# Mutations in an antibody Fv against a Haladaptatus Hsp20 protein

The binder covered a largely acidic, strand-rich surface and its neighbouring loops on an Hsp20/alpha crystallin family protein from unclassified Haladaptatus.

Target sequence: MNKSRSDTDLHVARYEYESGWVVAVDLLELAIDTEYVTVDYLEEEAVIGIDTPTLKTEIDLTLPEQEAEHRFNNGVLVIKNVT

Starting Fv: VH: DVQLQESGPSLVKPSQTLSLTCSVTGDSITDDKWSWIRKFPGNRLEYMGYVTYKDRTKYNPSLKSRISITRDTSKNQYYLDLNSVTTEDTATYYCANDWDYYWGQGTLVTVSA VL: DIVLTQSPATLSVTPGNSVSLSCRASQSIDHLLHWYQQKSHESPRLLIKFVKALESGIPSRFSGSGSGTDFTLSINSVETEDFGMYFCQQIYNGLTTFGGGTKLEIK

Predicted structure:
Amino acid sequence: MNKSRSDTDLHVARYEYESGWVVAVDLLELAIDTEYVTVDYLEEEAVIGIDTPTLKTEIDLTLPEQEAEHRFNNGVLVIKNVT
Amino acid sequence: DVQLQESGPSLVKPSQTLSLTCSVTGDSITDDKWSWIRKFPGNRLEYMGYVTYKDRTKYNPSLKSRISITRDTSKNQYYLDLNSVTTEDTATYYCANDWDYYWGQGTLVTVSA
Amino acid sequence: DIVLTQSPATLSVTPGNSVSLSCRASQSIDHLLHWYQQKSHESPRLLIKFVKALESGIPSRFSGSGSGTDFTLSINSVETEDFGMYFCQQIYNGLTTFGGGTKLEIK
């Protein structure tokens, strides 16, 4: 059982546009089922909770701004600015 | 196994500050989200907020001007302060952790003149 | 704010019969919903995570289903220890909220 933050290697891509931004997190390489993933926003960070049968951890990602929304697309977590 | 126990006064007068302590045994409070939740008469649950890693907090907007949640990792305790209480703050107050979904037994706090 | 509406408010059942409890969300919350049980004078107890993942130690007569906005907790062959309050909780985005609860009582 791991109740502390663990160092999980995530592939994160960051894109900035004139009209907004995107942060994409690839969960496929770690075989993480997105049904066990939560995203919470705390100040200018996304707090990604992973609570699978084999892994329970939390990862912080810095975002360009406080307001954000997200969706999952084929095992990729896509976080973007609110429009 | 983690155990949480609320402590503090059971009676508070209006306009005073309600202060509660959650004592945690069986694990360190350093890395989890440590929350306060209350149950009103009539069985409605309200999530009040939490304190977490690096002393970051998040509070229910309806309470934001009145609530403070803090922790003392050396005592393995965390605290609720709710300012300017009214009779509408009468409730059973629970402490809880996010990772294990353990709840304390709850403590009834009555706000009455 | 995401509002969770539970129905019915009270459900009377004879032990041995099966029941279903409803939780409806004011917007889609995908599969990000938990179910709790609270018996008189006890703290809430987590039953099911993420709609259908049964917690360790919870009897298999409990099950959950649904997605998006409509969720159901089912109890197959209710036992006397199952009477009490049931709450749904959303964990989708921002601060979590709870439903108003369903009281399960003996008929």

Structures and effects on binding were all computed, not measured. Binder residues carry HC (heavy chain) or LC (light chain) and are numbered sequentially along each chain; unprefixed residues belong to the target. Each candidate was built on and compared with the parent, the best design up to that point.

## LC F50L and LC Y92F

Were the binder to take on LC F50L and LC Y92F, the predicted result would be a large loss of binding. LC F50 in CDR-L2 had rested against Y36, T38 and D51, while LC Y92 in CDR-L3 grazed V39 and H70. The candidate could not be placed reliably. Leucine may have covered less surface than the ring, but neither mutation was tested alone.

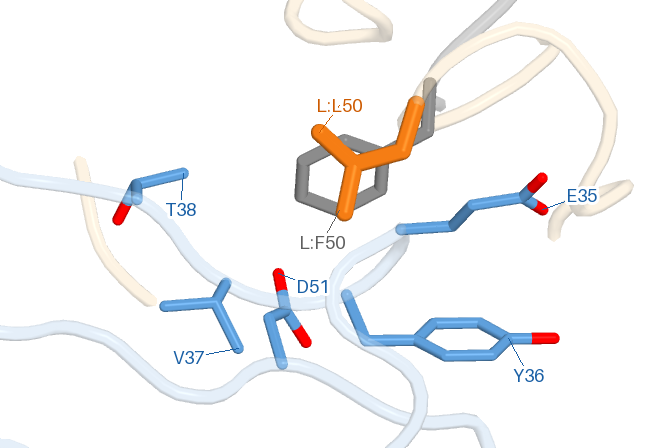
LC F50L near Y36, T38 and D51, with the old side chain gray, the new one orange and target residues blue. Only one of the repeated predictions is pictured each time, with dashes for its possible hydrogen bonds; only those that persist from model to model count as bonds in the text.

## LC H31Y

The LC H31Y candidate's affinity was estimated to be far lower than the parent's. The CDR-L1 histidine had only brushed E35, and the tyrosine version had no dependable modelled position. So faint a contact did not explain the drop.

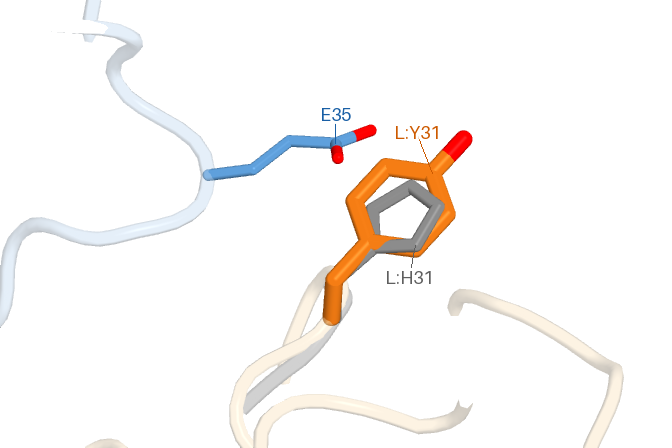
LC H31Y beside E35, with the candidate laid onto the parent's pose.

## HC W99L and LC G94A

For HC W99L with LC G94A, the affinity prediction was a steep decline from the parent. HC W99 in CDR-H3 had lain across K3, S4, K56, T57 and E58 and made a backbone hydrogen bond to K56. LC G94 in CDR-L3 had scarcely reached D40. The candidate's placement was uncertain; losing the broad indole seemed the likelier cause, though the pairing left that open.

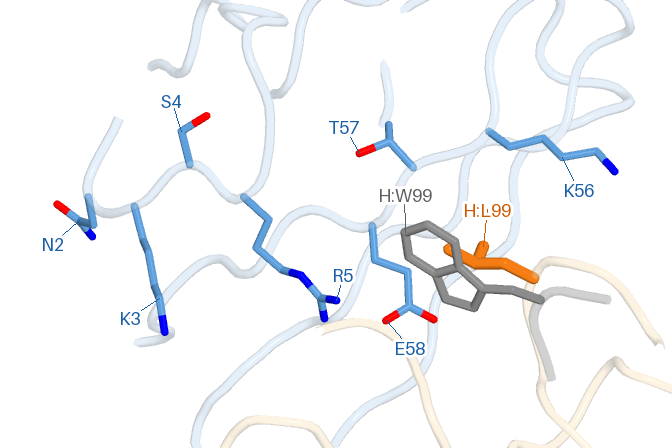
HC W99L among K3, S4, K56, T57 and E58.

## HC K58I and LC I91V

In terms of binding, HC K58I and LC I91V were expected to make the binder far inferior to the parent. HC K58 in CDR-H2 had formed a salt bridge with D40, hydrogen-bonded to the Y41 backbone and leaned on L42. LC I91 in CDR-L3 had sat against T38. No trustworthy complex emerged. Isoleucine could supply neither of lysine's polar bonds, although the shorter valine may also have contributed.

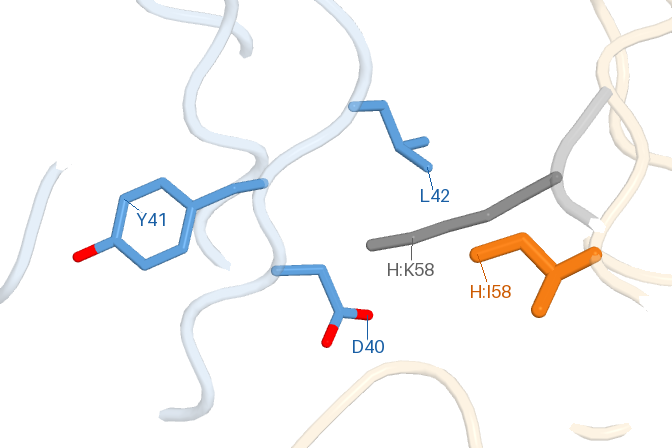
HC K58I beside D40, Y41 and L42.

## HC T57D

As a result of HC T57D, predicted affinity roughly held. The CDR-H2 threonine had skimmed L42, and the aspartate made no lasting contact. New salt bridges elsewhere, from HC D31 to R5 and HC K54 to D60, brought no net benefit. The starting design remained the parent.

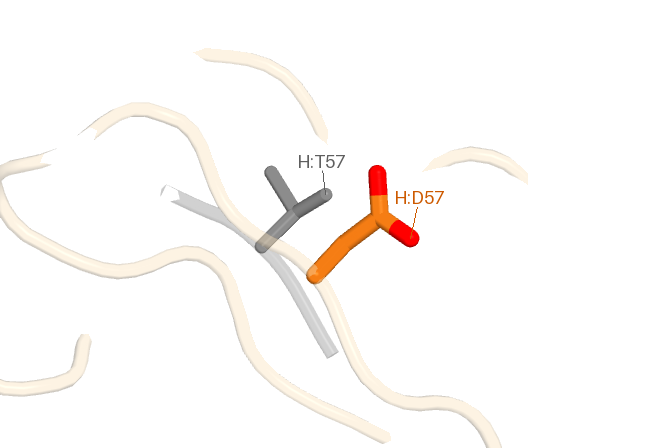
HC T57D, with no target residue close enough to be drawn.

## HC T52Y

Were the binder to take on HC T52Y, the modelled result would be an improvement in binding. This CDR-H2 threonine had hardly reached L42. Tyrosine settled against R5, L42, V47 and E58 and hydrogen-bonded to R5, E58 and D60. Its ring and hydroxyl plausibly suited a hydrophobic patch rimmed with charges. HC R56 also gained contact with E43 and no longer lay near the like-charged R5, while HC K58 lost contact with L42. This candidate became the parent.

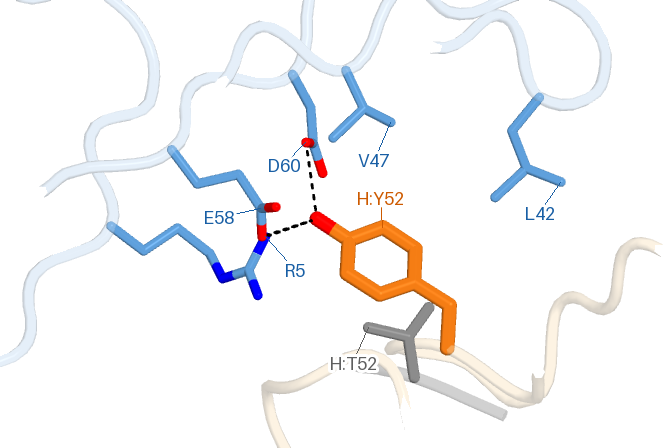
HC T52Y among R5, L42, V47, E58 and D60.

## HC Y52I and HC K58V

The affinity of the candidate with HC Y52I and HC K58V was estimated to be far below the parent's. Its position on the target was unresolved. Neither aliphatic side chain could reproduce the tyrosine's hydrogen bonds or the lysine's links to D40 and Y41, so either loss could have mattered.

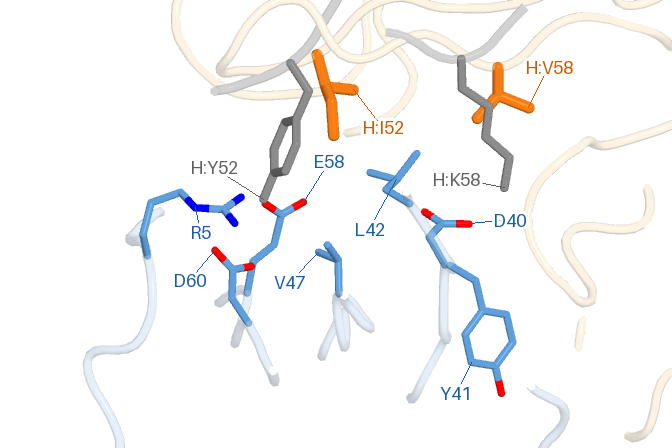
HC Y52I and HC K58V near D40, Y41, L42, V47, E58 and D60.

## LC L32F and LC K52L

For LC L32F with LC K52L, the affinity prediction was a sharp decline. LC L32 in CDR-L1 had grazed E35, V37 and T38, and phenylalanine pressed against T38. LC K52 in CDR-L2 had lightly touched E35 and Y36, whereas leucine had no steady partner. Added bulk or the loss of positive charge near E35 might have been responsible, but the contacts did not settle it.

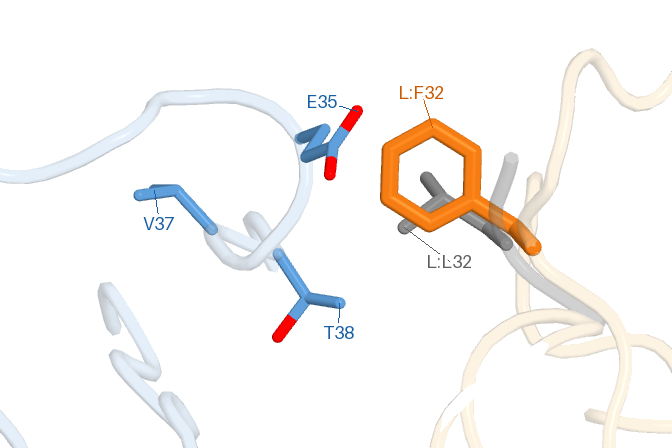
LC L32F beside E35, V37 and T38.

## HC T57V

In terms of binding, HC T57V presumably left the binder on par with the parent, according to the prediction. Valine skimmed L42 just as threonine had. Together with the aspartate result, this suggested a tolerant, peripheral position. The mutation was not kept.

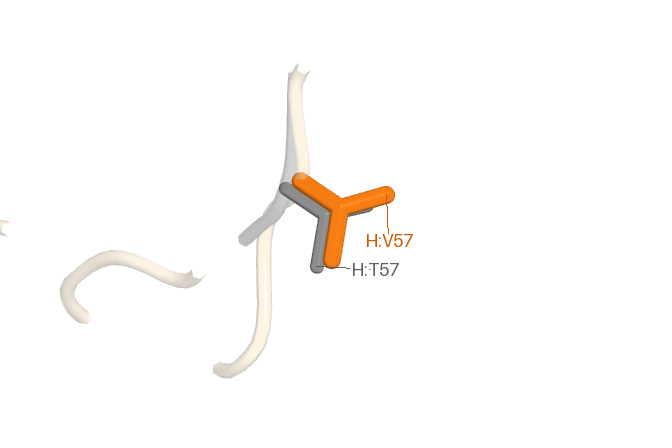
HC T57V, shown without target residues because none was near enough.

## HC Y50R

As a result of HC Y50R, computed affinity stayed about level. In CDR-H2, a hydrogen bond to D40 became a salt bridge. However, HC K33 switched its own salt bridge from D40 to E58, and HC Y52 gave up R5 while gaining a hydrogen bond to D40. The added charge apparently just reshuffled partners, and the parent was retained.

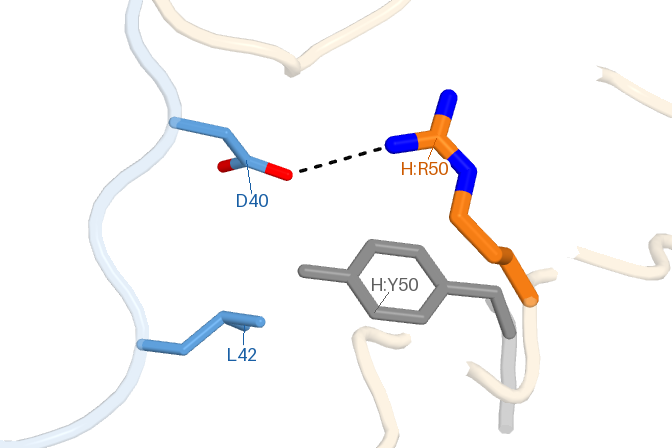
HC Y50R beside D40 and L42.

## HC D31G and HC Y101D

Were the binder to take on HC D31G and HC Y101D, the expected result would be little change in binding. Glycine in CDR-H1 preserved the backbone hydrogen bond to R5, which needed no side chain. In CDR-H3, aspartate lost the tyrosine's faint contacts with D51 and K56. HC W99 picked up G49 and D51, while HC Y52 let go of E58. Neither mutation was carried forward.

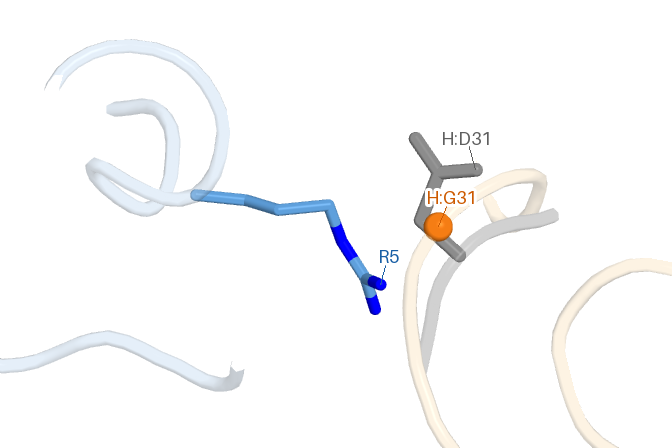
HC D31G beside R5.

## HC Y53K and HC R56N

The candidate with HC Y53K and HC R56N had an estimated affinity much lower than the parent's. In CDR-H2, HC K53 traded the tyrosine's contact with R5 for a salt bridge to D60. HC N56 still met L42 but lost arginine's contact with E43 and its salt bridges to E45 and D60. HC Y52 also lost R5. The lysine seemingly could not compensate, though the blame could not be divided.

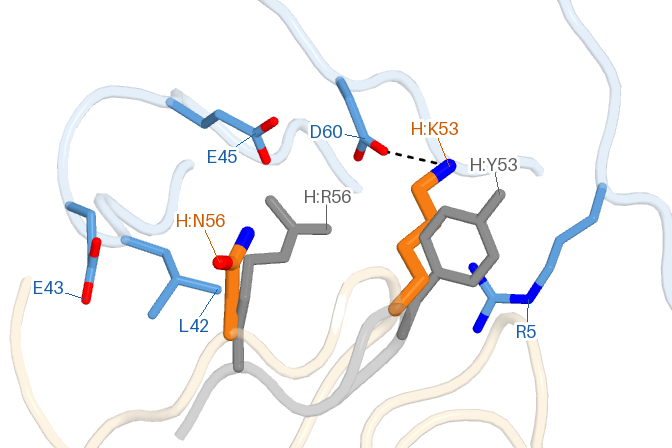
HC R56N and HC Y53K near R5, L42, E43, E45 and D60.

## LC L32N and LC T96A

For LC L32N with LC T96A, the affinity prediction was a large improvement over the parent. Where leucine had made glancing contacts, asparagine hydrogen-bonded to the V37 backbone; a small amide is well suited to an exposed strand backbone. LC K52 gained a salt bridge with E35, LC D30 met F72 and LC I91 met T38, while HC D31 lost its bond to R5.

Neither threonine nor alanine at LC 96 held a target contact, but an indirect effect could not be excluded. Both mutations entered the new parent.

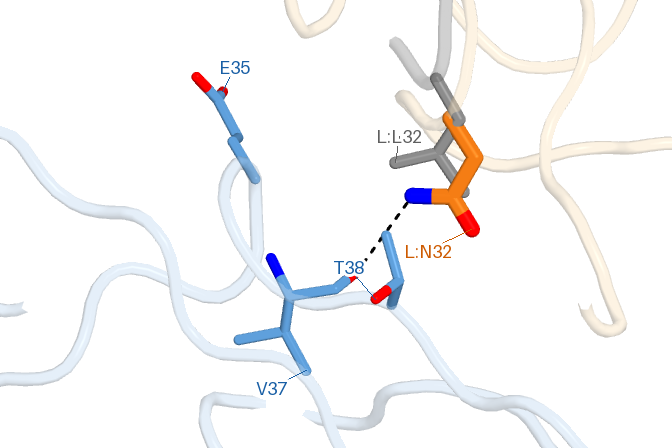
LC L32N beside E35, V37 and T38.

## HC Y52S and LC A96T

In terms of binding, HC Y52S and LC A96T were predicted to make the binder inferior to the parent. Serine lost the tyrosine's contacts with L42, V47 and E58, and the restored LC T96 again had no stable partner. HC Y53 lost D60, and HC R56 left E43 and again lay near R5. This fitted a preference for the large ring at HC 52, though the light-chain reversion may have shared the cost.

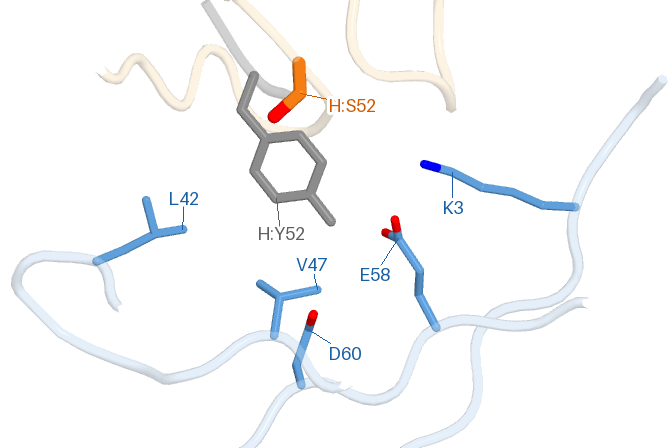
HC Y52S near L42, V47, E58 and D60.

## HC D100Y and LC Y92W

As a result of HC D100Y and LC Y92W, predicted affinity increased. HC 100 in CDR-H3 stayed marginal, brushing M1 instead of K56. LC Y92 had lain against H70 and hydrogen-bonded to its backbone; tryptophan gave up that bond but spanned H70 and F72. Wider aromatic contact was a plausible source of the gain, though it was not isolated. This candidate became the parent.

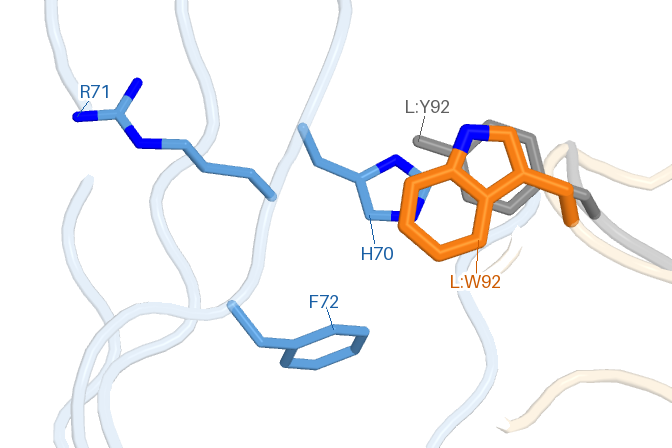
LC Y92W beside H70, R71 and F72.

## HC W99L

Were the binder to take on HC W99L alone, the predicted result would be a severe loss of binding. Leucine kept the contact and backbone hydrogen bond with K56 but no longer reached K3 or T57. LC D30 also lost F72, and a new salt bridge from HC K33 to E58 did not rescue the candidate. The indole's breadth therefore appeared important, consistent with the earlier paired mutation.

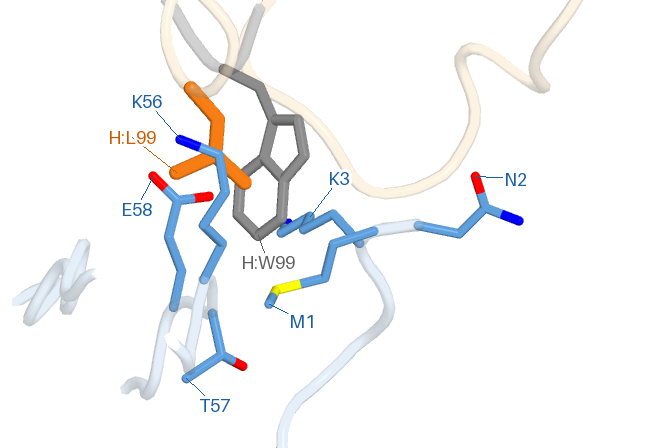
HC W99L near K3, K56, T57 and E58.

## What the predictions favored on this target

The best design carried HC T52Y, HC D100Y, LC L32N, LC Y92W and LC T96A. Its interface was modelled with confidence, and its predicted binding was far better than that of the start.

Final Fv: VH: DVQLQESGPSLVKPSQTLSLTCSVTGDSITDDKWSWIRKFPGNRLEYMGYVYYKDRTKYNPSLKSRISITRDTSKNQYYLDLNSVTTEDTATYYCANDWYYYWGQGTLVTVSA VL: DIVLTQSPATLSVTPGNSVSLSCRASQSIDHNLHWYQQKSHESPRLLIKFVKALESGIPSRFSGSGSGTDFTLSINSVETEDFGMYFCQQIWNGLATFGGGTKLEIK

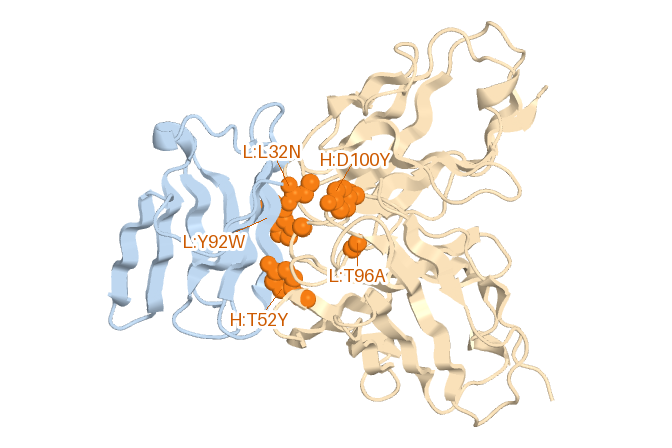
The final complex, with the target pale blue, the binder pale orange and side chains that differ from the start as orange spheres.

The predictions favored large aromatics on the broader patches: HC W99 across K3, K56 and T57, and HC Y52 over L42, V47 and E58. Paired mutations gave weaker support to LC W92 on H70 and F72, LC F50 on Y36, T38 and D51, and a small amide at LC 32 bonding to the V37 backbone.

The acidic residues were met by positive side chains: HC K33 and HC K58 at D40, HC R56 at E45 and D60, and LC K52 at E35. Another positive charge at D40 added nothing, and HC 57 tolerated both replacements. The predictions argued against shrinking the key aromatics, placing tyrosine at LC 31 and, on evidence from pairs only, removing the charge at HC 56, HC 58 or LC 52.